# Shaping a minibinder for an interferon a3-like protein

Our target is an interferon a3-like protein from Polypteridae: MVSTKTLVVAALVLSLCYSCSGSKDTCKWIQQMQFVYTSRRTLMTLTDMESAVSALKMNLPIPHKVYRIHKHSLTGDSVLLVFNAIRNISAIFRGHVTATPCKNVSELMSALHREMKELKDCMKEMNYAENRQTTEWKSLEVYFQKMDDYLKRENYTSDAWHAVCSQVQDHLQRIDHLMAHISKRMN

Our starting design is a 63-residue minibinder: EDYYFVLREIEASELDLSKDDKEALKRGFALYLIDEDDEITGLVYADKDGNYYLNEQKDYDDD

Structure prediction before any mutation:
């Protein structure tokens, strides 16, 4: 059986809508889907067809449970998780932008830094403490430490970077879906 | 429940994109794919050259 799917414009919810100002657990940048402007840059910059095979050899499965939306989750915890994921992705490339063979990493880094700033402002707008360390937060920290260890163990070879960039693309796809769900919840 | 995600270039006809859909994408908005349970299953983007991309959530048992 084929499931039926409907296209809905991820509408720019009117930024002037009265529910957007001072509402509980909302911020304009996510509520208005403004993250898609940076998502276009991040997703399109890391296309690499050879990297999927390299990622399998790395044998570092993404902790996919961290990106799941739970009905009872606090919206702020989900925003914090996105921030943590983006911060860790940025950290993997820090100091290596010119050494990595992955395409357009400089543009990726610019986009990630913009997103980190906007997510910080979003948590402030929601009056949410950015220093919580949930189980999901800790799982991501362990995962990214292992990714960094993998790069060191492989001596930063081109194949190792292609594997990392493939995994990062997978993370960015999951982050976009999570941000879309958060946005929908805010509206 | 395990999901994976596929990012691929698509033609507008694959999703029957309307004129309004294409205009929204051109302006930098994304489109949601929403299933019958009102769950987001995909995101559609356009690049500056008018190429369309779909970031779609898939179940491993996708029949």
């Amino acid at each position: 059986m084929v499931s039926t799917k409907t296209l809905v414009v991820a509408a720019l919810v009117l930024s002037l809508c009265y529910s957007c100002s001072g509402s509980k657990d909302t911020c304009k940048w996510i509520q208005q889907m403004q993250f898609v402007y940076t998502s276009r840059r991040t997703l399109m910059t890391l296309t690499d067809m050879e990297s999927a095979v390299s990622a399998l050899k790395m044998n570092l499965p993404i902790p996919h449970k961290v990106y799941r939306i739970h009905k009872h989750s606090l919206t702020g915890d989900s925003v914090l998780l996105v921030f943590n994921a983006i911060r860790n992705i940025s950290a993997i490339f820090r100091g290596h932008v010119t050494a990595t063979p992955c395409k357009n990493v400089s543009e990726l880094m610019s986009a990630l830094h913009r997103e980190m700033k906007e997510l910080k402002d979003c948590m402030k707008e929601m009056n949410y403490a950015e220093n919580r360390q949930t189980t999901e937060w800790k799982s991501l920290e362990v995962y990214f430490q292992k990714m960094d260890d993998y790069l060191k163990r492989e001596n930063y070879t081109s194949d190792a970077w292609h594997a990392v960039c493939s995994q990062v693309q997978d993370h960015l796809q999951r982050i976009d879906h999570l941000m879309a769900h958060i946005s929908k919840r805010m509206n | 429940e395990d999901y994976y995600f596929v990012l691929r270039e698509i033609e507008a006809s694959e999703l029957d994109l309307s004129k309004d859909d294409k205009e929204a994408l051109k302006r930098g908005f994304a489109l949601y794919l929403i299933d019958e349970d009102d769950e987001i299953t995909g995101l559609v983007y356009a690049d500056k050259d008018g190429n369309y991309y779909l970031n779609e959530q898939k179940d491993y048992d996708d029949d």

The binder lays its strands across target helices that carry Val36 to Met44 and Gln173 to Lys184. It also reaches the target's N-terminal stretch and the helix around Arg68. Every structure and outcome here is a computed prediction, with no laboratory measurement behind it. Each variant is made from, and compared with, the best design so far.

## The strands against the helices

We begin with Phe5→Asn and Ile34→Glu. Binder Phe5 rests against target Gln173, Arg174 and His177, and Ile34 against target Val8. The resulting interface is plausibly less stable, so we keep the starting design. Glu34 gains a salt bridge to target Lys184, but Asn5 hardly reaches the helix, and the missing ring may outweigh that gain.

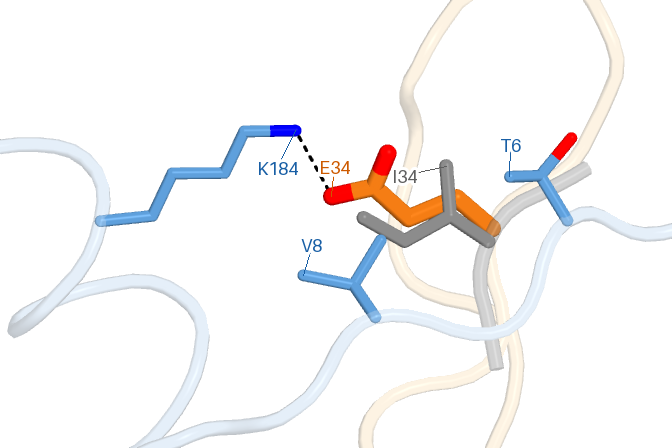
Ile34→Glu beside target Thr6, Val8 and Lys184, with the old side chain gray, the new one orange and target residues blue. Dashes in these pictures mark polar contacts in a single prediction; the description keeps to bonds found in a majority of the models.

Next come Leu7→Phe and Asp21→Gln. Binder Leu7 sits against target Leu43 and Gln173, while Asp21 grazes the target's N-terminal stretch. This variant is predicted to gain affinity, and we carry both substitutions forward. Phe7 also reaches target Thr47, suggesting that a ring fills the space between the helices better.

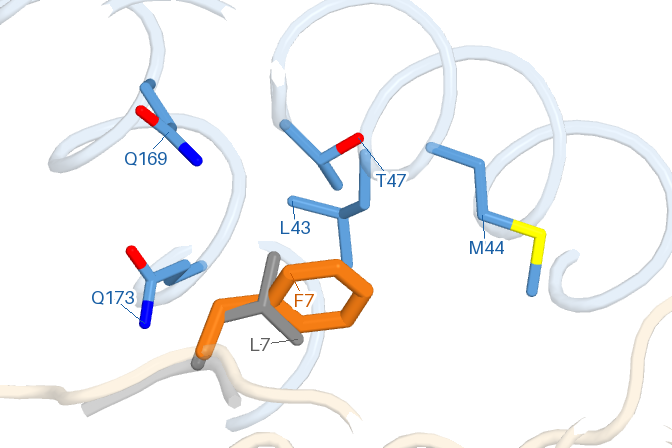
Leu7→Phe among target Leu43, Met44, Thr47 and Gln173.

Now take Leu31→Ile and Leu43→His. Binder Leu31 brushes target Val9 and Ala10, and binder Leu43 lies against target Asp176 and Ala180. One would expect weaker binding, so neither stays. Ile31 settles against target Leu7 and Val9, while His43 trades its packing for a hydrogen bond to target Asp176, perhaps a poor exchange.

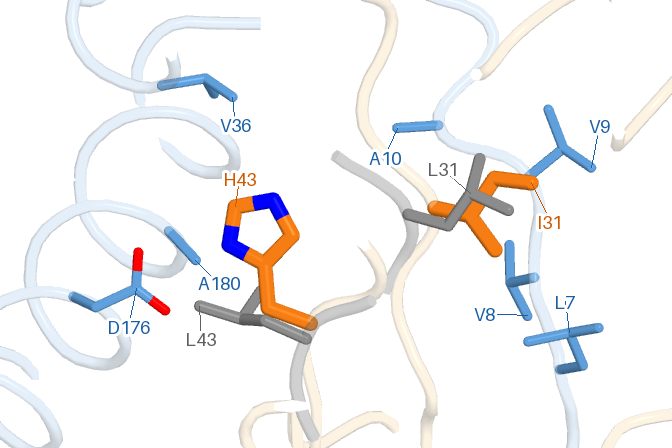
Leu43→His and Leu31→Ile with target Leu7, Val9, Asp176 and Ala180.

Consider Phe7→Ile with Arg27→Glu. Phe7 spans target Leu43, Thr47 and Gln173, and Arg27's backbone hydrogen-bonds to target Tyr37. The modelled interface is far less stable, and we drop both. Ile7 misses target Thr47 and Glu27 makes no lasting contact; either loss could matter.

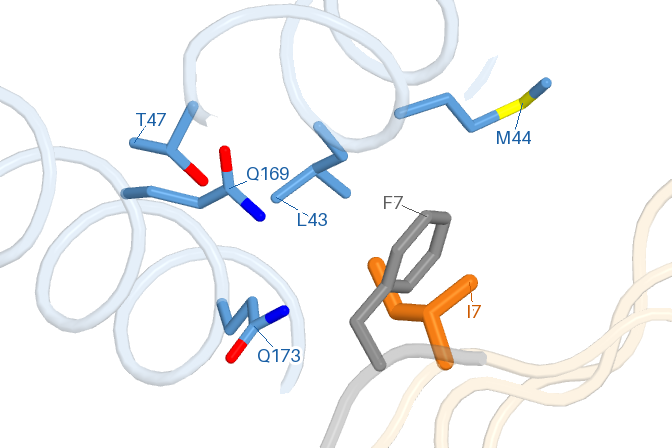
Phe7→Ile among target Leu43, Met44, Thr47 and Gln173.

## The loops and the fourth strand

We turn to Leu17→Arg and Glu56→Tyr. Leu17 has no regular partner on the target, and Glu56 only skims target His177. The variant is predicted to lose much affinity and is set aside. It cannot be placed reliably on the target, which those sparse contacts do not explain.

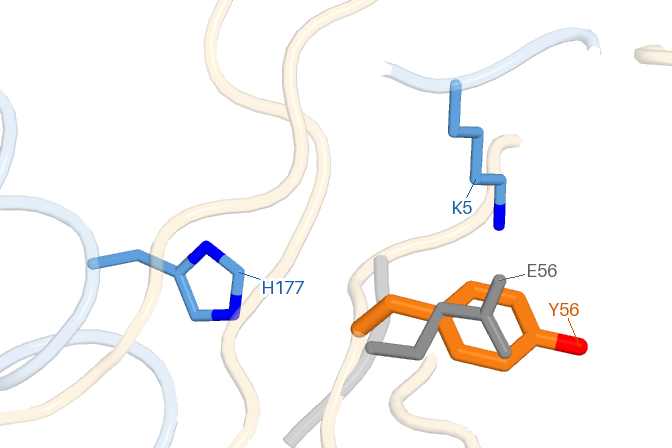
Glu56→Tyr laid onto the earlier design's pose, with target Lys5 and His177.

Gly28→Ser changes a loop residue that lightly touches target Val36, Tyr37 and Arg40. One would expect far weaker binding, so glycine stays. No dependable bound arrangement emerges. The loop may need glycine's unusual backbone angles, or lack room for a side chain.

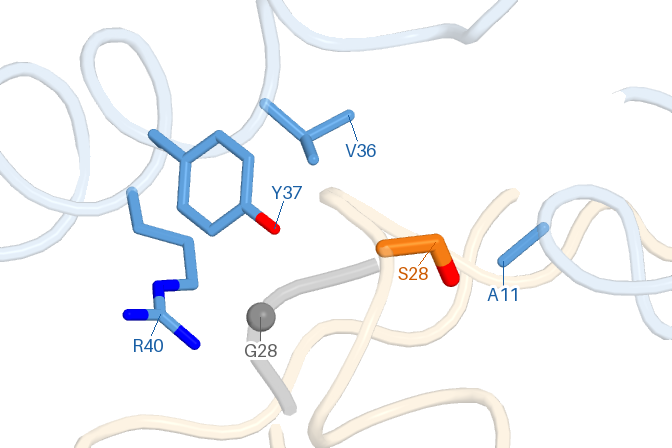
Gly28→Ser laid onto the earlier design's pose, with target Val36, Tyr37 and Arg40.

## Along the target's C-terminal helix

Now we pair Tyr32→Trp with Leu43→Ile. Tyr32 contacts target Met33 and Ala180 and hydrogen-bonds to Ser183; binder Leu43 meets target Asp176 and Ala180. The interface is plausibly more stable, and we keep both. Trp32 gives up that hydrogen bond but adds target Ala10 and a backbone pairing with Val8, while Ile43 lies against target Asp176 and His177. Better nonpolar packing at either position could be responsible.

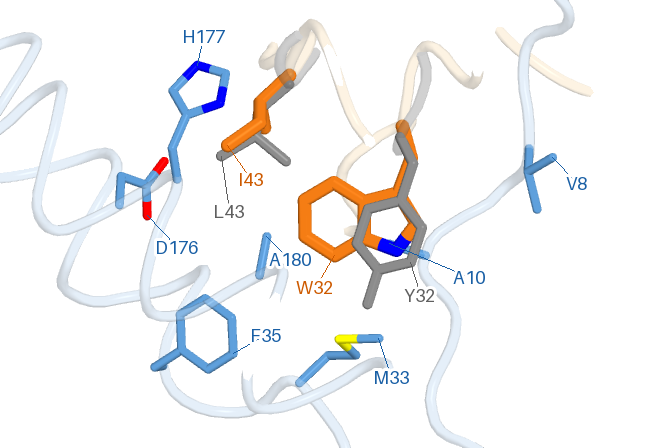
Tyr32→Trp and Leu43→Ile with target Val8, Ala10, Met33, Asp176, His177 and Ala180.

Phe5→Tyr adds a hydroxyl to the ring lying on target Gln173, Arg174 and His177. The variant is predicted to gain affinity and becomes the best design so far. Its contacts are unchanged, so they do not explain the gain, though a polar ring edge may suit these polar neighbors.

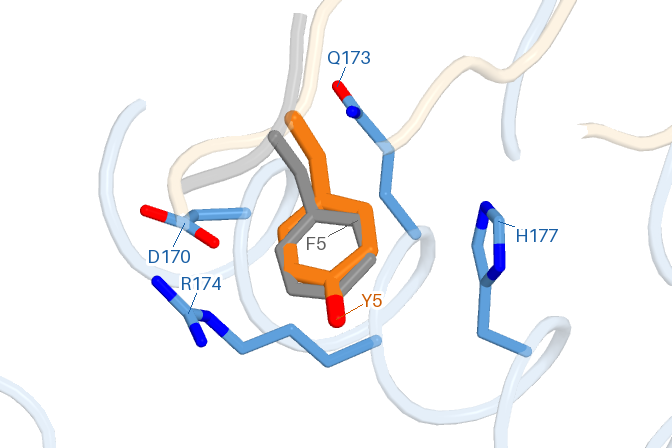
Phe5→Tyr beside target Asp170, Gln173, Arg174 and His177.

Next are Tyr5→Arg and Ile34→Val. Tyr5 covers that same patch, while Ile34 touches target Val8 and pairs with the backbone of Thr6. One would expect much weaker binding, and neither is kept. Arg5 merely grazes the helix, and Val34 retains only the backbone pairing. As with asparagine, losing the ring at position 5 is a likely cost.

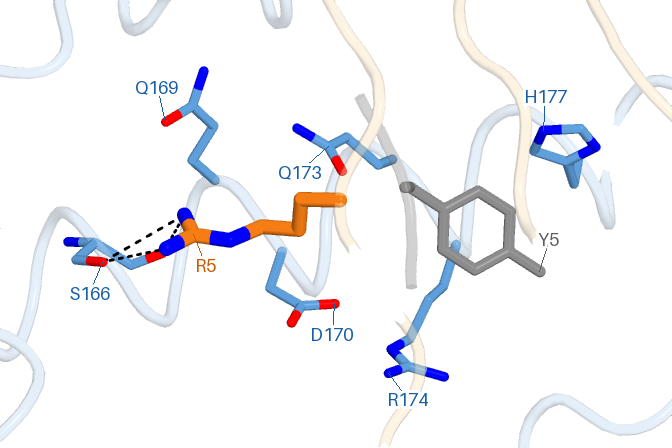
Tyr5→Arg with target Ser166, Gln169, Asp170, Gln173, Arg174 and His177.

## The first strand and the periphery

Take Phe7→His with Ala30→Lys. Phe7 now contacts target Leu43, Met44 and Gln173; Ala30 touches target Val36 and pairs with the backbone of Ala10. The predicted interface is far less stable, so we discard both. The binder finds no convincing placement. Histidine may be too polar for this patch, or lysine too bulky for alanine's place.

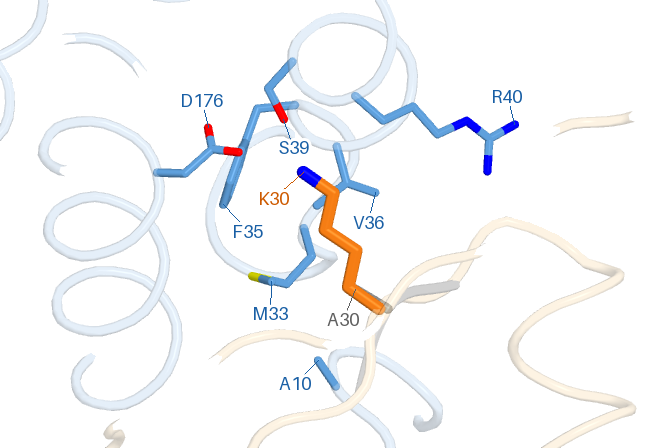
Ala30→Lys laid onto the earlier design's pose, with target Ala10, Met33, Val36 and Arg40.

With Val6→Lys and Ala24→Val, we replace a valine brushing target Gln173 and an alanine resting on target Val9. The computed affinity rises, and both go forward. Lys6 still only brushes its neighbor and Val24 has no steady partner, so the effect may be indirect. Elsewhere, binder Asp2 gains a salt bridge to target Arg68, and binder Tyr45 and Asn55 gain contacts with target Asp176.

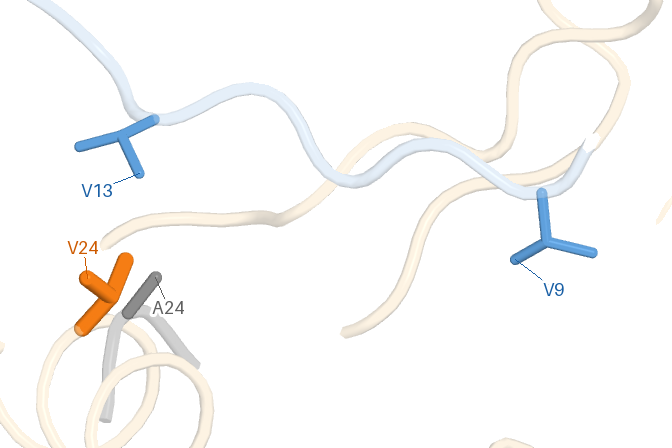
Ala24→Val with target Val9 and Val13.

Asp61→Leu alters a tail residue with no lasting target contact. One would expect far weaker binding, and we keep aspartate. Leu61 finds no partner either, yet the binder loses contacts with target Arg68, Val36 and Met44. Nothing local explains this.

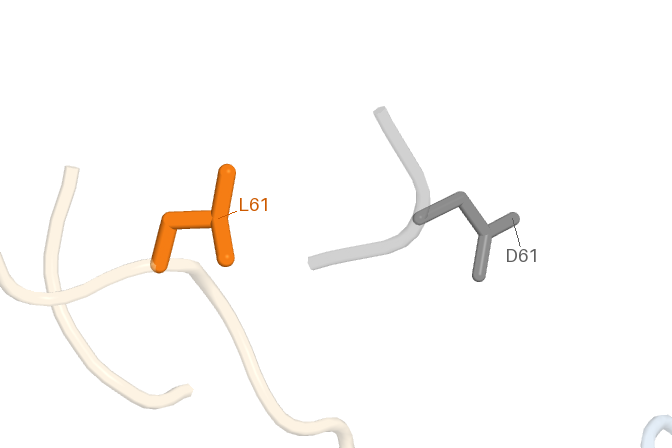
Asp61→Leu with the old binder laid onto the new pose and no target residue close enough to draw.

## The polar contacts

Consider Glu39→Tyr and Asn55→His. Glu39 skims target His181, while Asn55 hydrogen-bonds to target Gln173, Asp176 and His177. The interface is plausibly much less stable, so neither survives. The binder shifts, Tyr39 meets target Arg68, and His55 loses steady contact. A ring may not fit where the small amide sits.

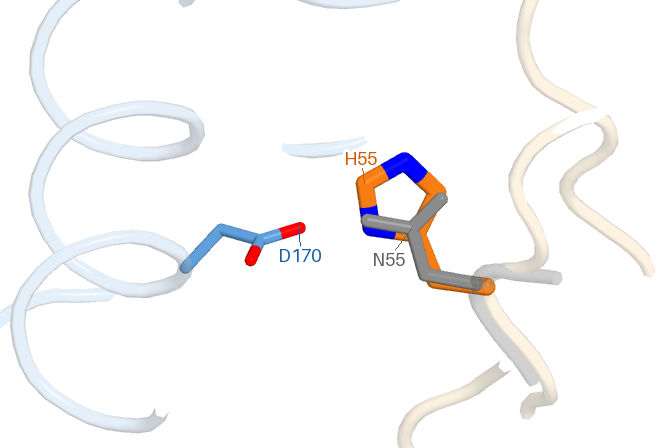
Asn55→His with target Asp170, the old binder laid onto the new pose.

Then come Asp2→Glu and Asn55→Ser. Asp2 hydrogen-bonds to target His64 and forms a salt bridge with Arg68; Asn55 holds the network just described. This variant is predicted to lose affinity, and we leave it behind. Glu2 keeps only packing against target His64, and Ser55 bonds to target Gln173 and His177 but misses Asp176. Side-chain length may matter at both positions.

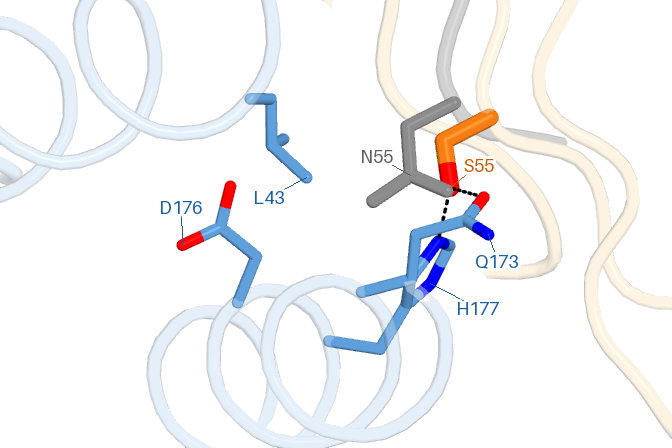
Asn55→Ser beside target Gln173, Asp176 and His177.

Now try Glu1→Ala and Asp61→Lys. Glu1 makes a salt bridge to target Lys71 and a backbone hydrogen bond to Arg68; Asp61 has no steady partner. One would expect about equally tight binding, and the best design so far stands. Ala1 keeps the backbone bond, while binder Glu39 picks up target Lys71, possibly compensating.

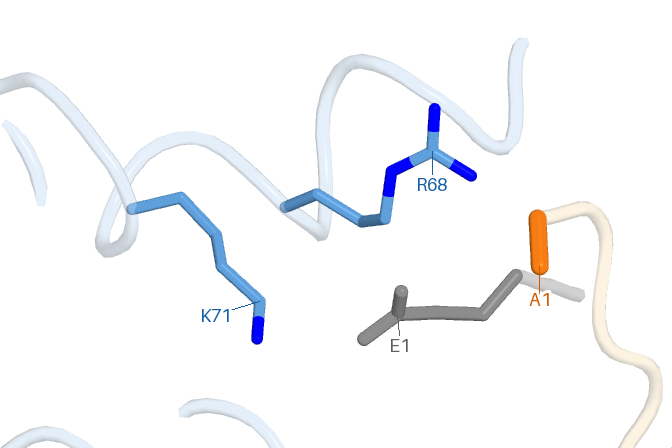
Glu1→Ala beside target Arg68 and Lys71.

## The patch between the helices

We next combine Phe7→Glu and Glu56→Asn. Phe7 nestles among target Leu43, Met44, Thr47 and Gln173, and Glu56 grazes target His177. The modelled interface is far less stable, and both are dropped. No trustworthy placement appears, and pressing a charge into a largely nonpolar patch is a likely reason.

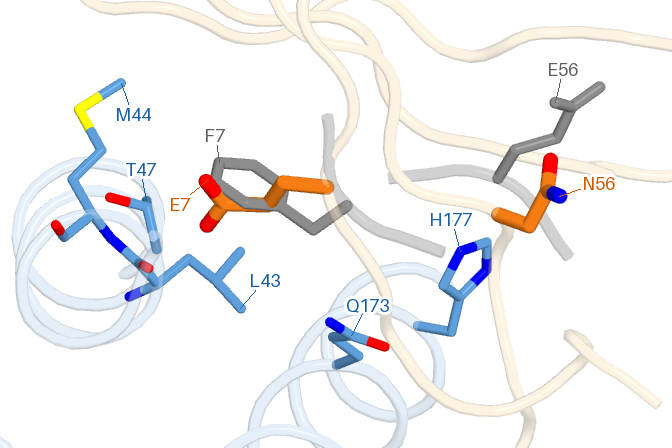
Phe7→Glu and Glu56→Asn laid onto the earlier design's pose, with target Leu43, Met44, Thr47, Gln173 and His177.

Take Phe7→Tyr with Ile34→Tyr. Phe7 fills the same patch, while Ile34 now only brushes target Thr6, Val8 and Lys184. The variant is predicted to lose much affinity, so we keep neither. The binder sits differently, with Tyr7 on target Leu56 and Tyr34 on target His177. The patch may not tolerate a hydroxyl, though added bulk at position 34 could also drive the move.

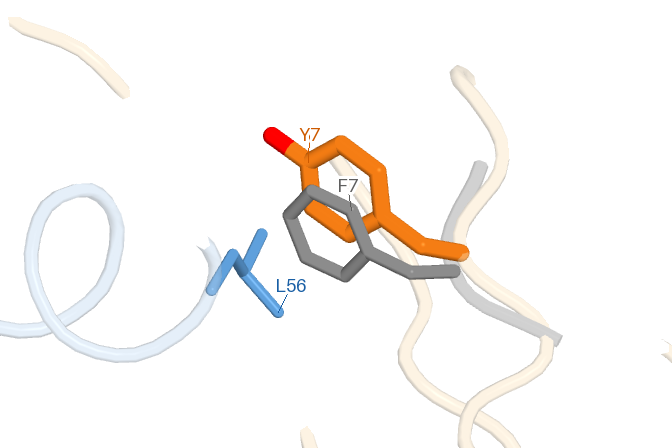
Phe7→Tyr with target Leu56, the old binder laid onto the new pose.

## The whole interface

The best design overall carries Phe5→Tyr, Val6→Lys, Leu7→Phe, Asp21→Gln, Ala24→Val, Tyr32→Trp and Leu43→Ile. Its interface is confidently modelled, and it is predicted to bind far better than the starting design.

Here is its sequence: EDYYYKFREIEASELDLSKDQKEVLKRGFALWLIDEDDEITGIVYADKDGNYYLNEQKDYDDD

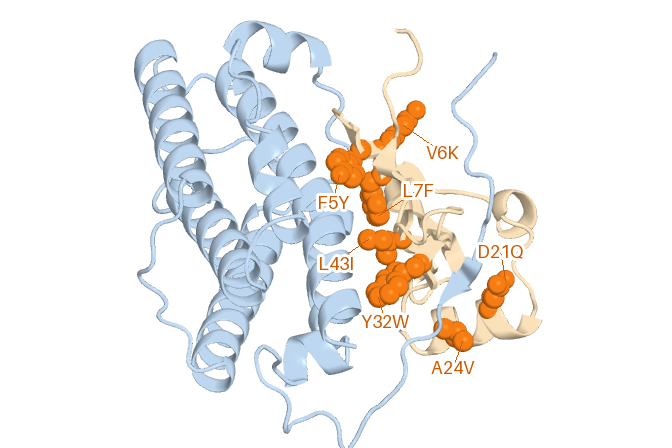
The final complex, with the target pale blue, the binder pale orange and side chains that differ from the start as orange spheres.

So what does this target want? The predictions favor phenylalanine at binder position 7, against target Leu43, Met44, Thr47 and Gln173, and tyrosine at position 5, across target Gln173, Arg174 and His177. They also favor tryptophan at 32 together with isoleucine at 43, covering target Met33 and the helix from Asp176 to Lys184. Around this packing, they prefer short polar side chains: Asn55 facing target Gln173 and Asp176, and Asp2 facing target His64 and Arg68.

They argue against smaller or more polar residues at binder position 7, losing the ring at 5, histidine at 43 or 55, serine at 28 and leucine at 61. Only Phe5→Tyr, Gly28→Ser and Asp61→Leu are tested alone, so the other preferences remain inferences from paired substitutions.